# Antibody mutations against antibiotic biosynthesis monooxygenase

The target was an antibiotic biosynthesis monooxygenase from Pseudomonadota.

Target sequence: MLTLIAYLHAKPEKREALEQILRSLVEPTRLEPDCIDYHFHRSVDDPNLFMFYENWRSRESLDQHLAMPHLANFWEHRLDYLESDVDLQFFEMQSALPVSA

Starting antibody Fv, numbered sequentially along each chain: VH: DVQLQESGPSLVKPSQTLSLTCSVTGDSITSSVWSWIRKFPGNRLEYMGYVDPFGYTRYNPSLKSRISITRDTSKNQYYLDLNSVTTEDTATYYCANLILGYWGQGTLVTVSA VL: DIVLTQSPATLSVTPGNSVSLSCRASQSIYDNLHWYQQKSHESPRLLIKYATERASGIPSRFRGRGRGTRFRLSINSVETEDFGMYFCQQNFFGRFTFGGGTKLEIK

Computed backbone of the complex, before any changes:
């Protein structure tokens, strides 16, 4: 299982357009069989900072997701929306998943 | 176990369309991204394009005007069409899943009169 | 596109010695860099995935390292079966590219 944390820092004048694009990724991504978690966040302190918290069954399944047209197209044009490039951080979960009630 | 096998003619005349089939066993072609690659006589590999789980394609820009990748999910096959070929298109053609690292055996296609 | 530049184009080595191959990306691809070996008349064989992880059945003498734009493949104590072409490959966000290759040949 692979955890990805992605930070996206919008240009102020592009913030609303970026947020709409990123929000639109959530439901289609959650339908992918190998998507475990996919959560979109906005910073409480910086209105131009967004974050995805994602868990995937494998690195390969993440790469398949990233090759999808809406992701690949966004990635190709991402710098039109961003103050700085996307910061991607990869983690392996070291704690057990919680027991469901 | 996933296996890929290329099939098609080994000789194509200039200006014609090169058409190849990749037959996939051991996995559904709707489950991943499936590619075509070619190797030129000088051992240079060129990525040609892919088809994704939804049938969308993405092509190498250098081939964009001549290439088409299609699929038939009922046969678990995907296809390469390369239009208006010249002798410079002579190469070994591979189908592959580059995300998972699976390759077909390759098929040599010679373009000559 | 993301350009992968491999160097050197040719490496001559006596079996038993060690070598290192270089691959440089034109922009950051994080660890999305894979290494393939291709011998004459064979399909490419995946050696290293995600910069450092050996593929199944690959001997420990093959070792990958790097992140971002600079990547290396090391082969410790080269064996006669190791001679052939080596390619780096990346598929970051659906943009698949290959390096130009390094030919490993007997000195």
């Amino acid at each position: 299982m692979l955890t990805l944390i992605a930070y996206l820092h919008a240009k102020p004048e592009k913030r609303e357009a970026l947020e709409q694009i990123l929000r639109s990724l959530v439901e289609p991504t959650r339908l992918e069989p190998d998507c475990i978690d996919y959560h979109f966040h906005r910073s409480v302190d910086d209105p131009n900072l967004f974050m995805f918290y994602e868990n995937w069954r494998s690195r390969e399944s993440l790469d398949q997701h990233l090759a999808m047209p809406h992701l690949a197209n966004f990635w190709e044009h991402r710098l039109d929306y961003l103050e700085s490039d996307v910061d991607l951080q990869f983690f392996e979960m070291q704690s057990a998943l919680p027991v469901s009630a | 176990d996933v296996q890929l096998q290329e099939s098609g003619p080994s000789l194509v005349k200039p200006s014609q369309t090169l058409s190849l089939t990749c037959s996939v066993t051991g996995d559904s072609i709707t489950s991943s991204v499936w590619s075509w690659i070619r190797k030129f006589p000088g051992n240079r590999l060129e990525y040609m394009g892919y088809v994704d789980p939804f049938g969308y394609t993405r092509y190498n820009p250098s081939l964009k005007s001549r290439i088409s990748i299609t699929r038939d999910t009922s046969k678990n096959q995907y296809y390469l069409d390369l239009n208006s070929v010249t002798t410079e298109d002579t190469a070994t053609y591979y189908c592959a899943n580059l995300i998972l690292g699976y390759w077909g055996q390759g098929t040599l296609v010679t373009v000559s009169a | 596109d993301i350009v992968l530049t491999q160097s050197p184009a040719t490496l001559s080595v006596t079996p038993g010695n060690s070598v290192s191959l270089s691959c440089r990306a034109s922009q950051s691809i994080y660890d999305n860099l894979h290494w393939y070996q291709q011998k004459s008349h064979e399909s490419p064989r995946l050696l290293i995935k995600y910069a450092t992880e050996r593929a199944s059945g690959i001997p420990s003498r093959f070792r990958g390292r790097g992140r971002g734009t600079r990547f290396r493949l090391s082969i410790n104590s080269v064996e006669t079966e190791d001679f052939g072409m080596y390619f780096c490959q990346q598929n970051f966000f659906g943009r698949f590219t290959f390096g130009g290759g390094t030919k490993l040949e007997i000195k």

All structures here were modelled, and every effect on binding is a prediction drawn from them, not a measurement.

## Heavy Y56→W / light F92→R / light F93→W

With heavy Y56→W / light F92→R / light F93→W, predicted affinity fell sharply. Heavy Y56 in CDR-H2 had rested on target P69, while light F92 and F93 in CDR-L3 shared target W75 and L88. Charge and extra bulk may have suited that hydrophobic patch poorly, but the candidate could not be placed reliably. The starting design remained the baseline.

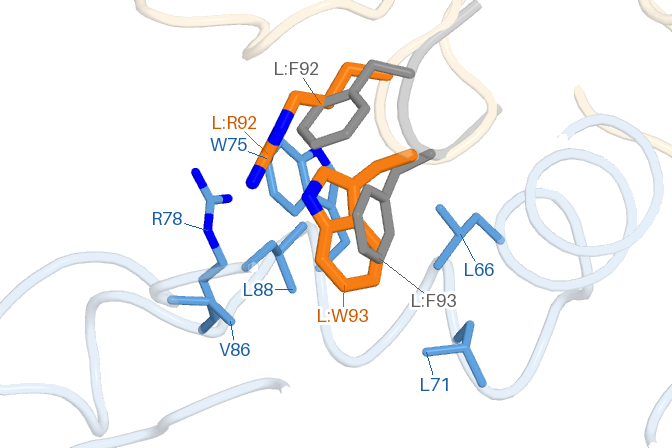
Light F93→W / F92→R near target L66, W75 and L88, with old side chains gray, new ones orange and target residues blue. Only one of the repeated predictions is pictured each time, with dashes for its possible hydrogen bonds; only those that persist from model to model count as bonds in the text.

## Heavy L100→V / light Y50→H / light F93→N

Heavy L100→V / light Y50→H / light F93→N gave a poorer predicted binder and was dropped. Light Y50 in CDR-L2 had lain against target R59, E60 and D63, hydrogen-bonding to the last. The pose changed: light H50 only grazed target E16 and R42, light N93 brushed target R23, and heavy position 100 in CDR-H3 left target E60. The smaller side chains perhaps anchored the original site less well.

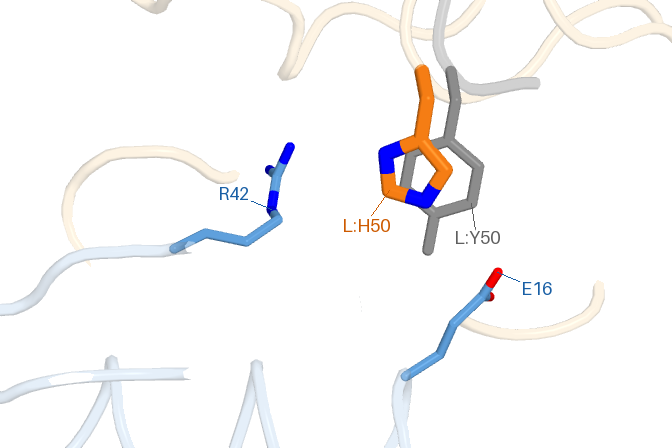
Light Y50→H near target E16 and R42, with the old binder overlaid on the new pose.

## Heavy F54→K / light D31→T / light N32→T

Predicted affinity rose with heavy F54→K / light D31→T / light N32→T, which became the baseline. In CDR-L1, light D31 had formed a salt bridge with target R59, and light N32 a hydrogen bond with target D63. Both threonines now hydrogen-bonded to R59, suggesting that small hydroxyl groups suited this arginine. Heavy position 54 lost its packing on target M68, as did heavy I99 on D63. No single mutation could be credited.

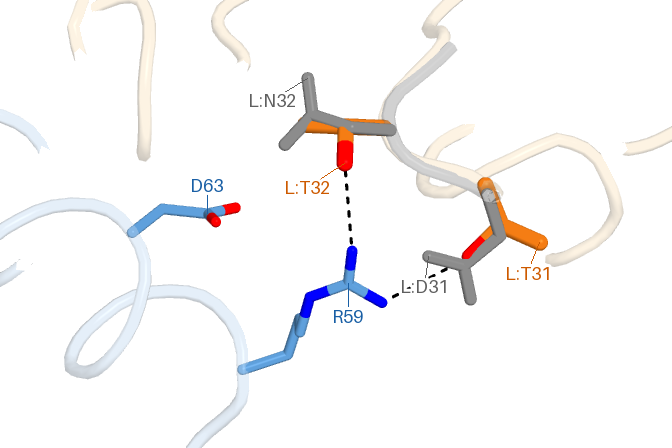
Light N32→T / D31→T beside target R59 and D63.

## Light Y50→D / light F93→W

The candidate carrying light Y50→D / light F93→W was a much poorer predicted binder and was discarded. Its placement was too uncertain to assign contacts. Aspartate would have replaced a well-packed ring with a negative charge near target E60 and D63, while tryptophan may have crowded target L66, W75 and L88.

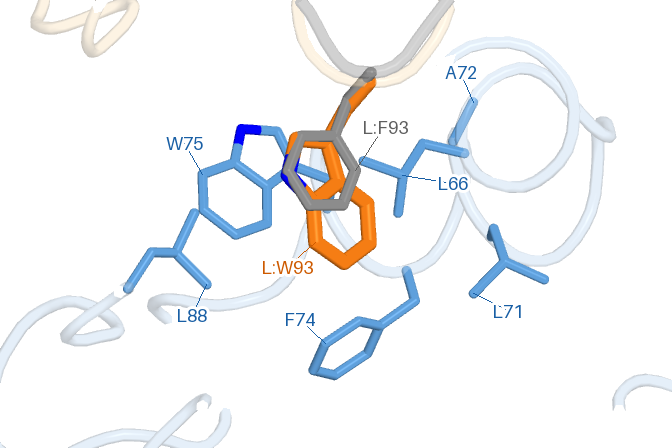
Light F93→W among target L66, L71, W75 and L88.

## Heavy S31→T / heavy R58→P / light F92→Y

Heavy S31→T / heavy R58→P / light F92→Y lowered predicted affinity steeply, leaving the baseline unchanged. Heavy T31 in CDR-H1 kept the backbone hydrogen bond to target Q64. Proline, however, removed the CDR-H2 salt bridge from heavy R58 to target E76. Light Y92 still met target W75, but both it and light Y30 lost L88. These losses plausibly outweighed heavy I99 regaining target D63.

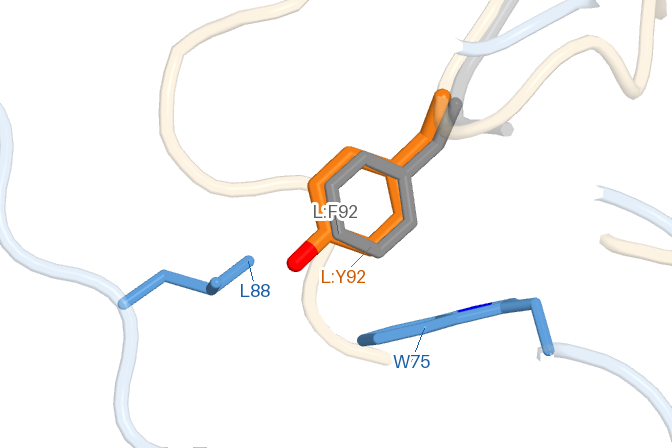
Light F92→Y with target W75 and L88.

## Heavy L100→A / light F92→Y / light F93→M

A far poorer predicted binder resulted from heavy L100→A / light F92→Y / light F93→M, and it was set aside. Heavy A100 no longer reached target E60. Light Y92 held both target W75 and L88 this time, but light M93 kept L66 and W75 without L88. Flexible methionine may have filled this surface less well than a ring, despite a new hydrogen bond from light N91 to target D63.

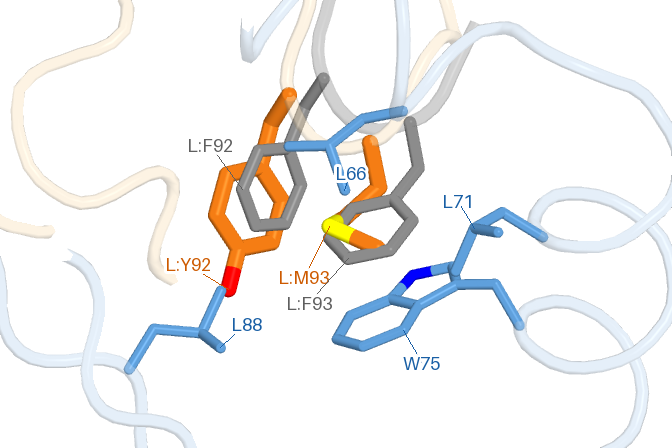
Light F93→M / F92→Y against target L66, L71, W75 and L88.

## Heavy V33→I / heavy Y50→F

Heavy V33→I / heavy Y50→F produced a better predicted binder, and both mutations entered the baseline. In CDR-H1, heavy V33 had only skimmed target Q64 and A67, whereas the longer isoleucine packed against Q64, a contact heavy I99 gave up. In CDR-H2, heavy F50 lost the tyrosine's hydrogen bond to the target A67 backbone and most of its packing there. A closer fit at Q64 may have compensated, though neither mutation was tested alone.

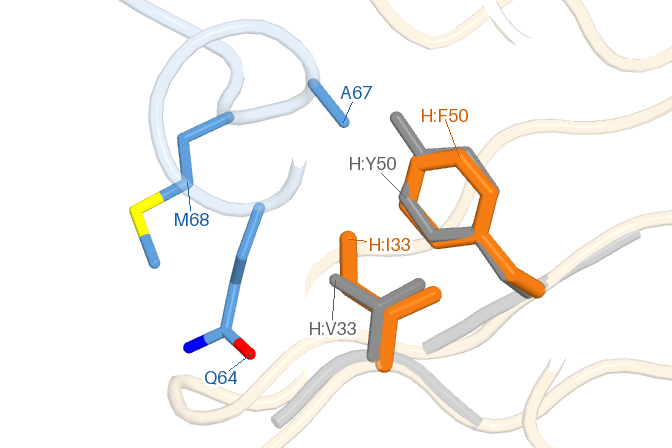
Heavy V33→I / Y50→F beside target Q64, A67 and M68.

## Light T31→Y / light Y50→R

Predicted affinity dropped markedly with light T31→Y / light Y50→R, so neither was kept. Light Y31 exchanged the hydrogen bond to target R59 for packing on target F90. Light R50 formed salt bridges with target E60 and D63, but also pressed its positive charge against R59. On this mixed-charge surface, repulsion and the loss of the tyrosine ring may have outweighed the attraction.

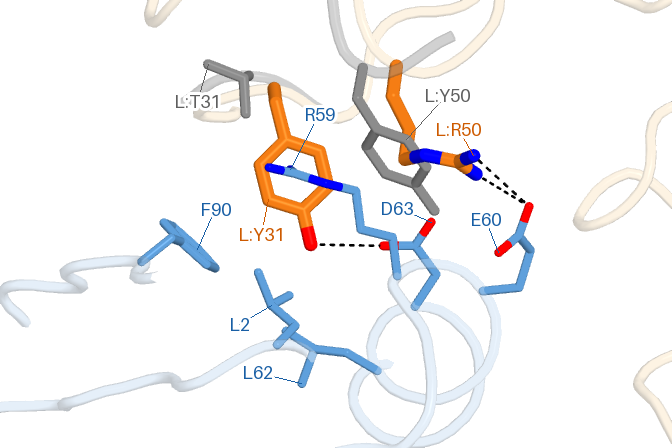
Light Y50→R / T31→Y near target R59, E60, D63 and F90.

## Light Y30→R / light Y50→R / light F93→L

Light Y30→R / light Y50→R / light F93→L made a much poorer predicted binder, and the baseline stood. Light Y30 in CDR-L1 had covered target strand residues L88 and F90 and hydrogen-bonded to the L88 backbone. Removing aromatic rings across the light chain probably cost considerable packing, although no dependable pose emerged to show this.

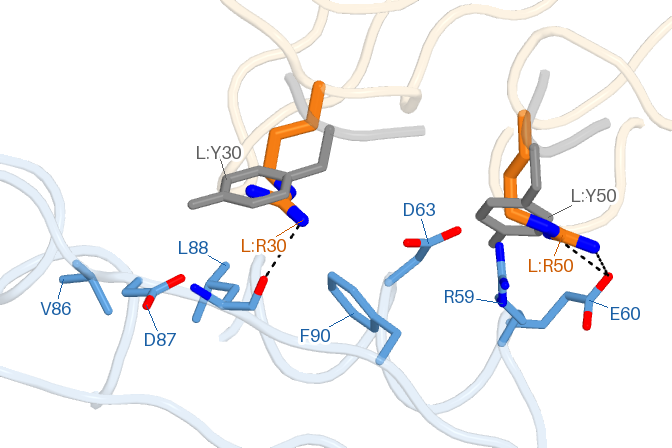
Light Y50→R / Y30→R near target R59, E60, D63, L88 and F90.

## Heavy S31→A / heavy L100→N

Predicted affinity was essentially unchanged by heavy S31→A / heavy L100→N, and the baseline was retained. Heavy A31 preserved the hydrogen bond to target Q64, which came from the backbone and needed no hydroxyl. Heavy N100 made only glancing contact with target E60, suggesting that the leucine's packing there was dispensable.

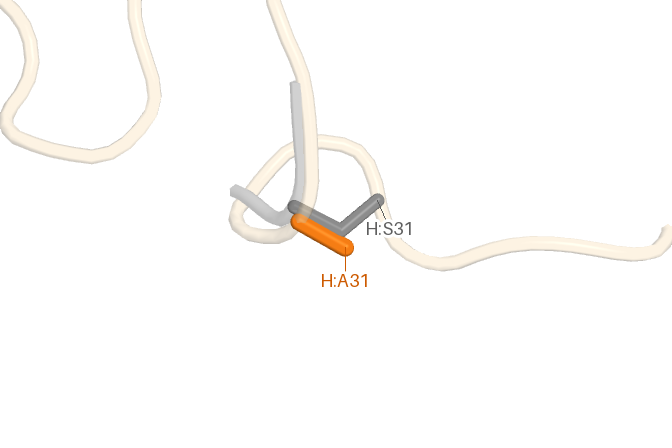
Heavy S31→A, with no target residue close enough to be drawn.

## Light N91→M / light G94→S / light R95→E

The CDR-L3 mutations light N91→M / light G94→S / light R95→E caused a large fall in predicted affinity and were not adopted. Light M91 and S94 turned marginal contacts into packing on target D63 and A67, respectively, while light E95 lost the arginine's salt bridge to target E76. A negative charge near E76, a nonpolar group against D63 or reduced loop flexibility without glycine could each have contributed.

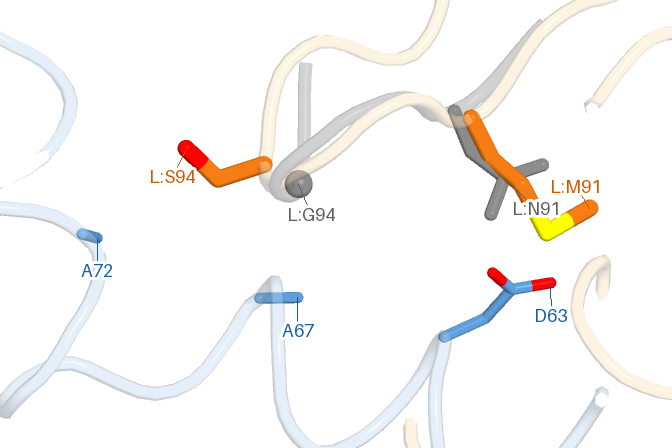
Light G94→S / N91→M near target D63, A67 and A72.

## Heavy I33→V / heavy F50→P / light N91→S

With heavy I33→V / heavy F50→P / light N91→S, the candidate was a far poorer predicted binder and went no further. Heavy V33 loosened the packing on target Q64, heavy P50 lost even slight contact with target A67, and light S91 stayed marginal at target D63. Heavy D52 and R58 gained packing on target P69, and R58 also on A72. Proline may have distorted CDR-H2, but the contacts did not explain so large a fall.

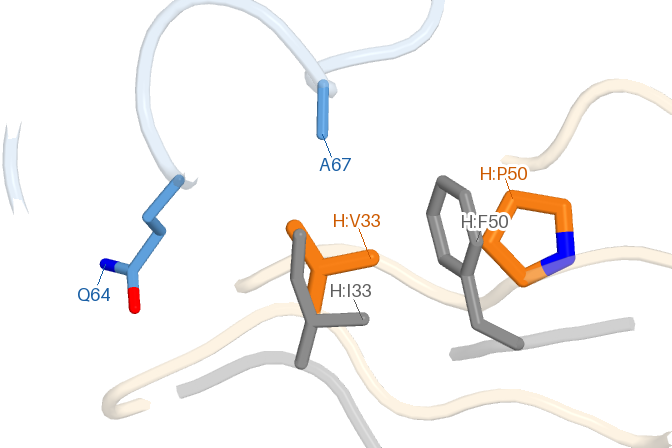
Heavy I33→V / F50→P with target Q64 and A67.

## Heavy I33→V / heavy F50→Y / heavy L100→F

Predicted affinity fell with heavy I33→V / heavy F50→Y / heavy L100→F, so the baseline held. Heavy Y50 recovered its packing and hydrogen bond at target A67, heavy V33 again only skimmed target Q64, and heavy F100 packed on target E60 as leucine had. This agreed with the earlier preference for heavy I33 and F50, although the added phenylalanine confounded the comparison.

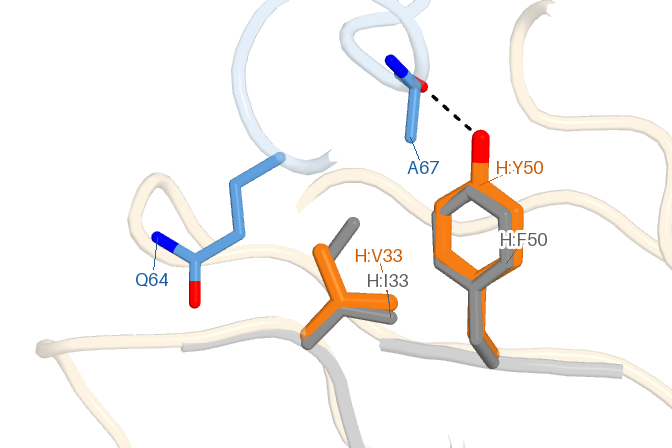
Heavy I33→V / F50→Y next to target Q64 and A67.

## Heavy Y56→A / light Y30→R

Heavy Y56→A / light Y30→R yielded a poorer predicted binder and was not carried forward. Heavy A56 still met target P69, and heavy F50 and D52 gained packing along target A67 to P69. Light R30 kept target F90 but lost both packing and the backbone hydrogen bond at L88, while light F92 lost target W75 and L88. Thinner coverage of that hydrophobic patch was a likely cost.

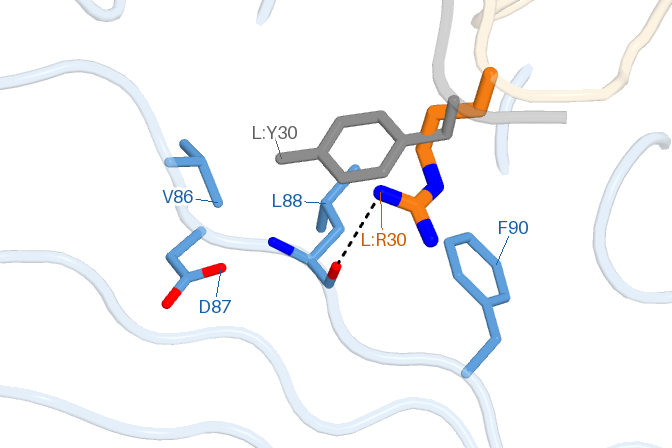
Light Y30→R near target V86, L88 and F90.

## Heavy F50→L / light Y30→W

Heavy F50→L / light Y30→W left predicted affinity about level, and the baseline stayed in place. Light W30 gave up target L88 but packed on L2, R59 and F90, while light F92 lost target W75. Heavy L50 traded a faint contact with target A67 for packing on P69, and heavy I33 and D52 gained contacts around target M68. Gains and losses apparently balanced.

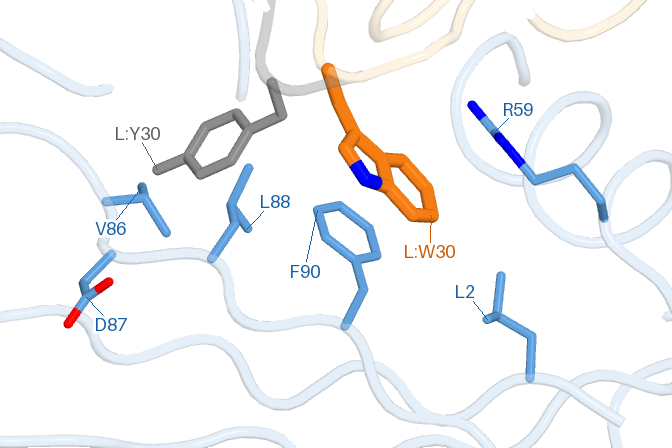
Light Y30→W among target L2, R59, L88 and F90.

## Heavy L100→S / light F92→L / light R95→Q

The candidate with heavy L100→S / light F92→L / light R95→Q was a better predicted binder and became the baseline. Light L92 kept target W75 but not L88. Light Y30 gained W75 while losing target F90 and its hydrogen bond to L88, and light N91 hydrogen-bonded to target D63. This rearrangement may have offset other losses: heavy position 100 left target E60, heavy P53 left target M68, and light position 95 no longer paired with target E76. The mutations' separate effects remained unresolved.

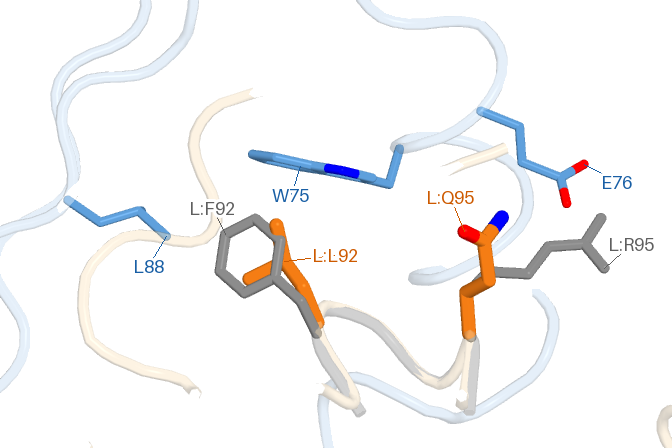
Light F92→L / R95→Q near target W75, E76 and L88.

## Light Y30→I / light T32→Q

Light Y30→I / light T32→Q reduced predicted affinity greatly and was not retained. Light Y30 had packed on target W75 and L88 and hydrogen-bonded to the V86 backbone, whereas isoleucine met only L88 and F90. Light Q32 kept the hydrogen bond to target R59 and added another to D63. Losing the tyrosine's ring and hydroxyl may have mattered more than that gain.

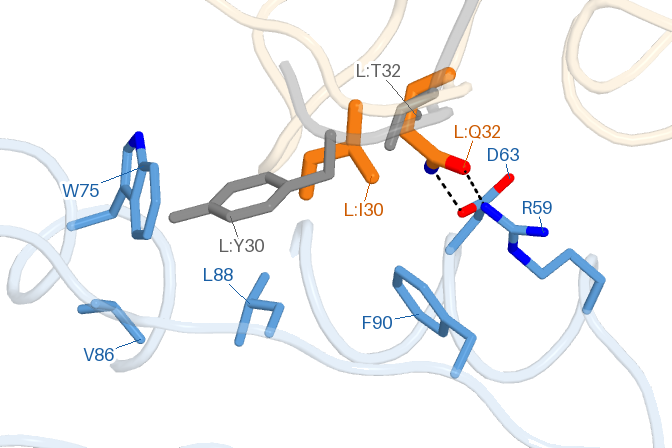
Light Y30→I / T32→Q with target R59, D63, W75, V86, L88 and F90.

## The final design

The best design carried heavy V33→I / Y50→F / F54→K / L100→S and light D31→T / N32→T / F92→L / R95→Q. It was a far better predicted binder than the start, with a confidently modelled interface.

Final sequence: VH: DVQLQESGPSLVKPSQTLSLTCSVTGDSITSSIWSWIRKFPGNRLEYMGFVDPKGYTRYNPSLKSRISITRDTSKNQYYLDLNSVTTEDTATYYCANLISGYWGQGTLVTVSA VL: DIVLTQSPATLSVTPGNSVSLSCRASQSIYTTLHWYQQKSHESPRLLIKYATERASGIPSRFRGRGRGTRFRLSINSVETEDFGMYFCQQNLFGQFTFGGGTKLEIK

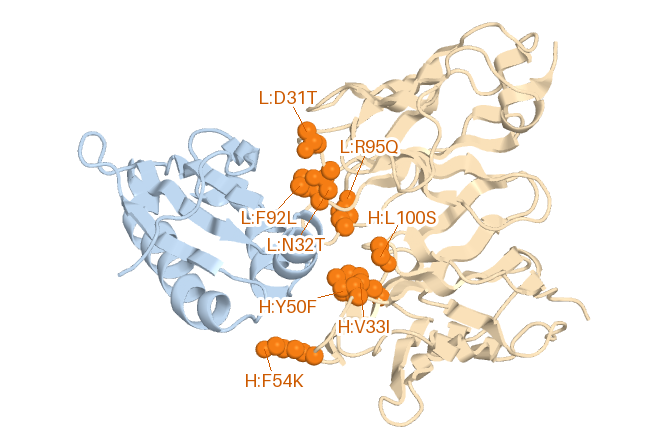
The whole final complex, with the target pale blue, the binder pale orange and side chains that differ from the start as orange spheres.

## What the target wanted from a binder

The predictions favored aromatic coverage of the target's hydrophobic patch. Light F93 packed on target L66, L71, W75 and L88, supported by light Y30 and the smaller, nonpolar light L92. Tryptophan at light 30 appeared tolerable, unlike arginine or isoleucine.

On the charged helix, the models favored light Y50 across target R59, E60 and D63. Around it, light T31 and T32 hydrogen-bonded to R59, light N91 hydrogen-bonded to D63, and framework residue light K49 formed a salt bridge with E60, against which heavy I99 packed. Further along, heavy S32 hydrogen-bonded to target Q64 and heavy I33 packed on it. Heavy K54 ultimately rested on target M68, heavy Y56 covered P69, and heavy R58 paired with E76.

Every candidate that replaced light Y50 or F93 was a poorer predicted binder, as were those with proline at heavy 50 or 58, or with arginine or tyrosine at light 92. The side chain at heavy 100, the hydroxyl at heavy 50 and the salt bridge from light 95 appeared dispensable. Because mutations always came in groups, these preferences remained inferences, but overall the predictions favored keeping the light-chain aromatic anchors and adjusting the residues around them.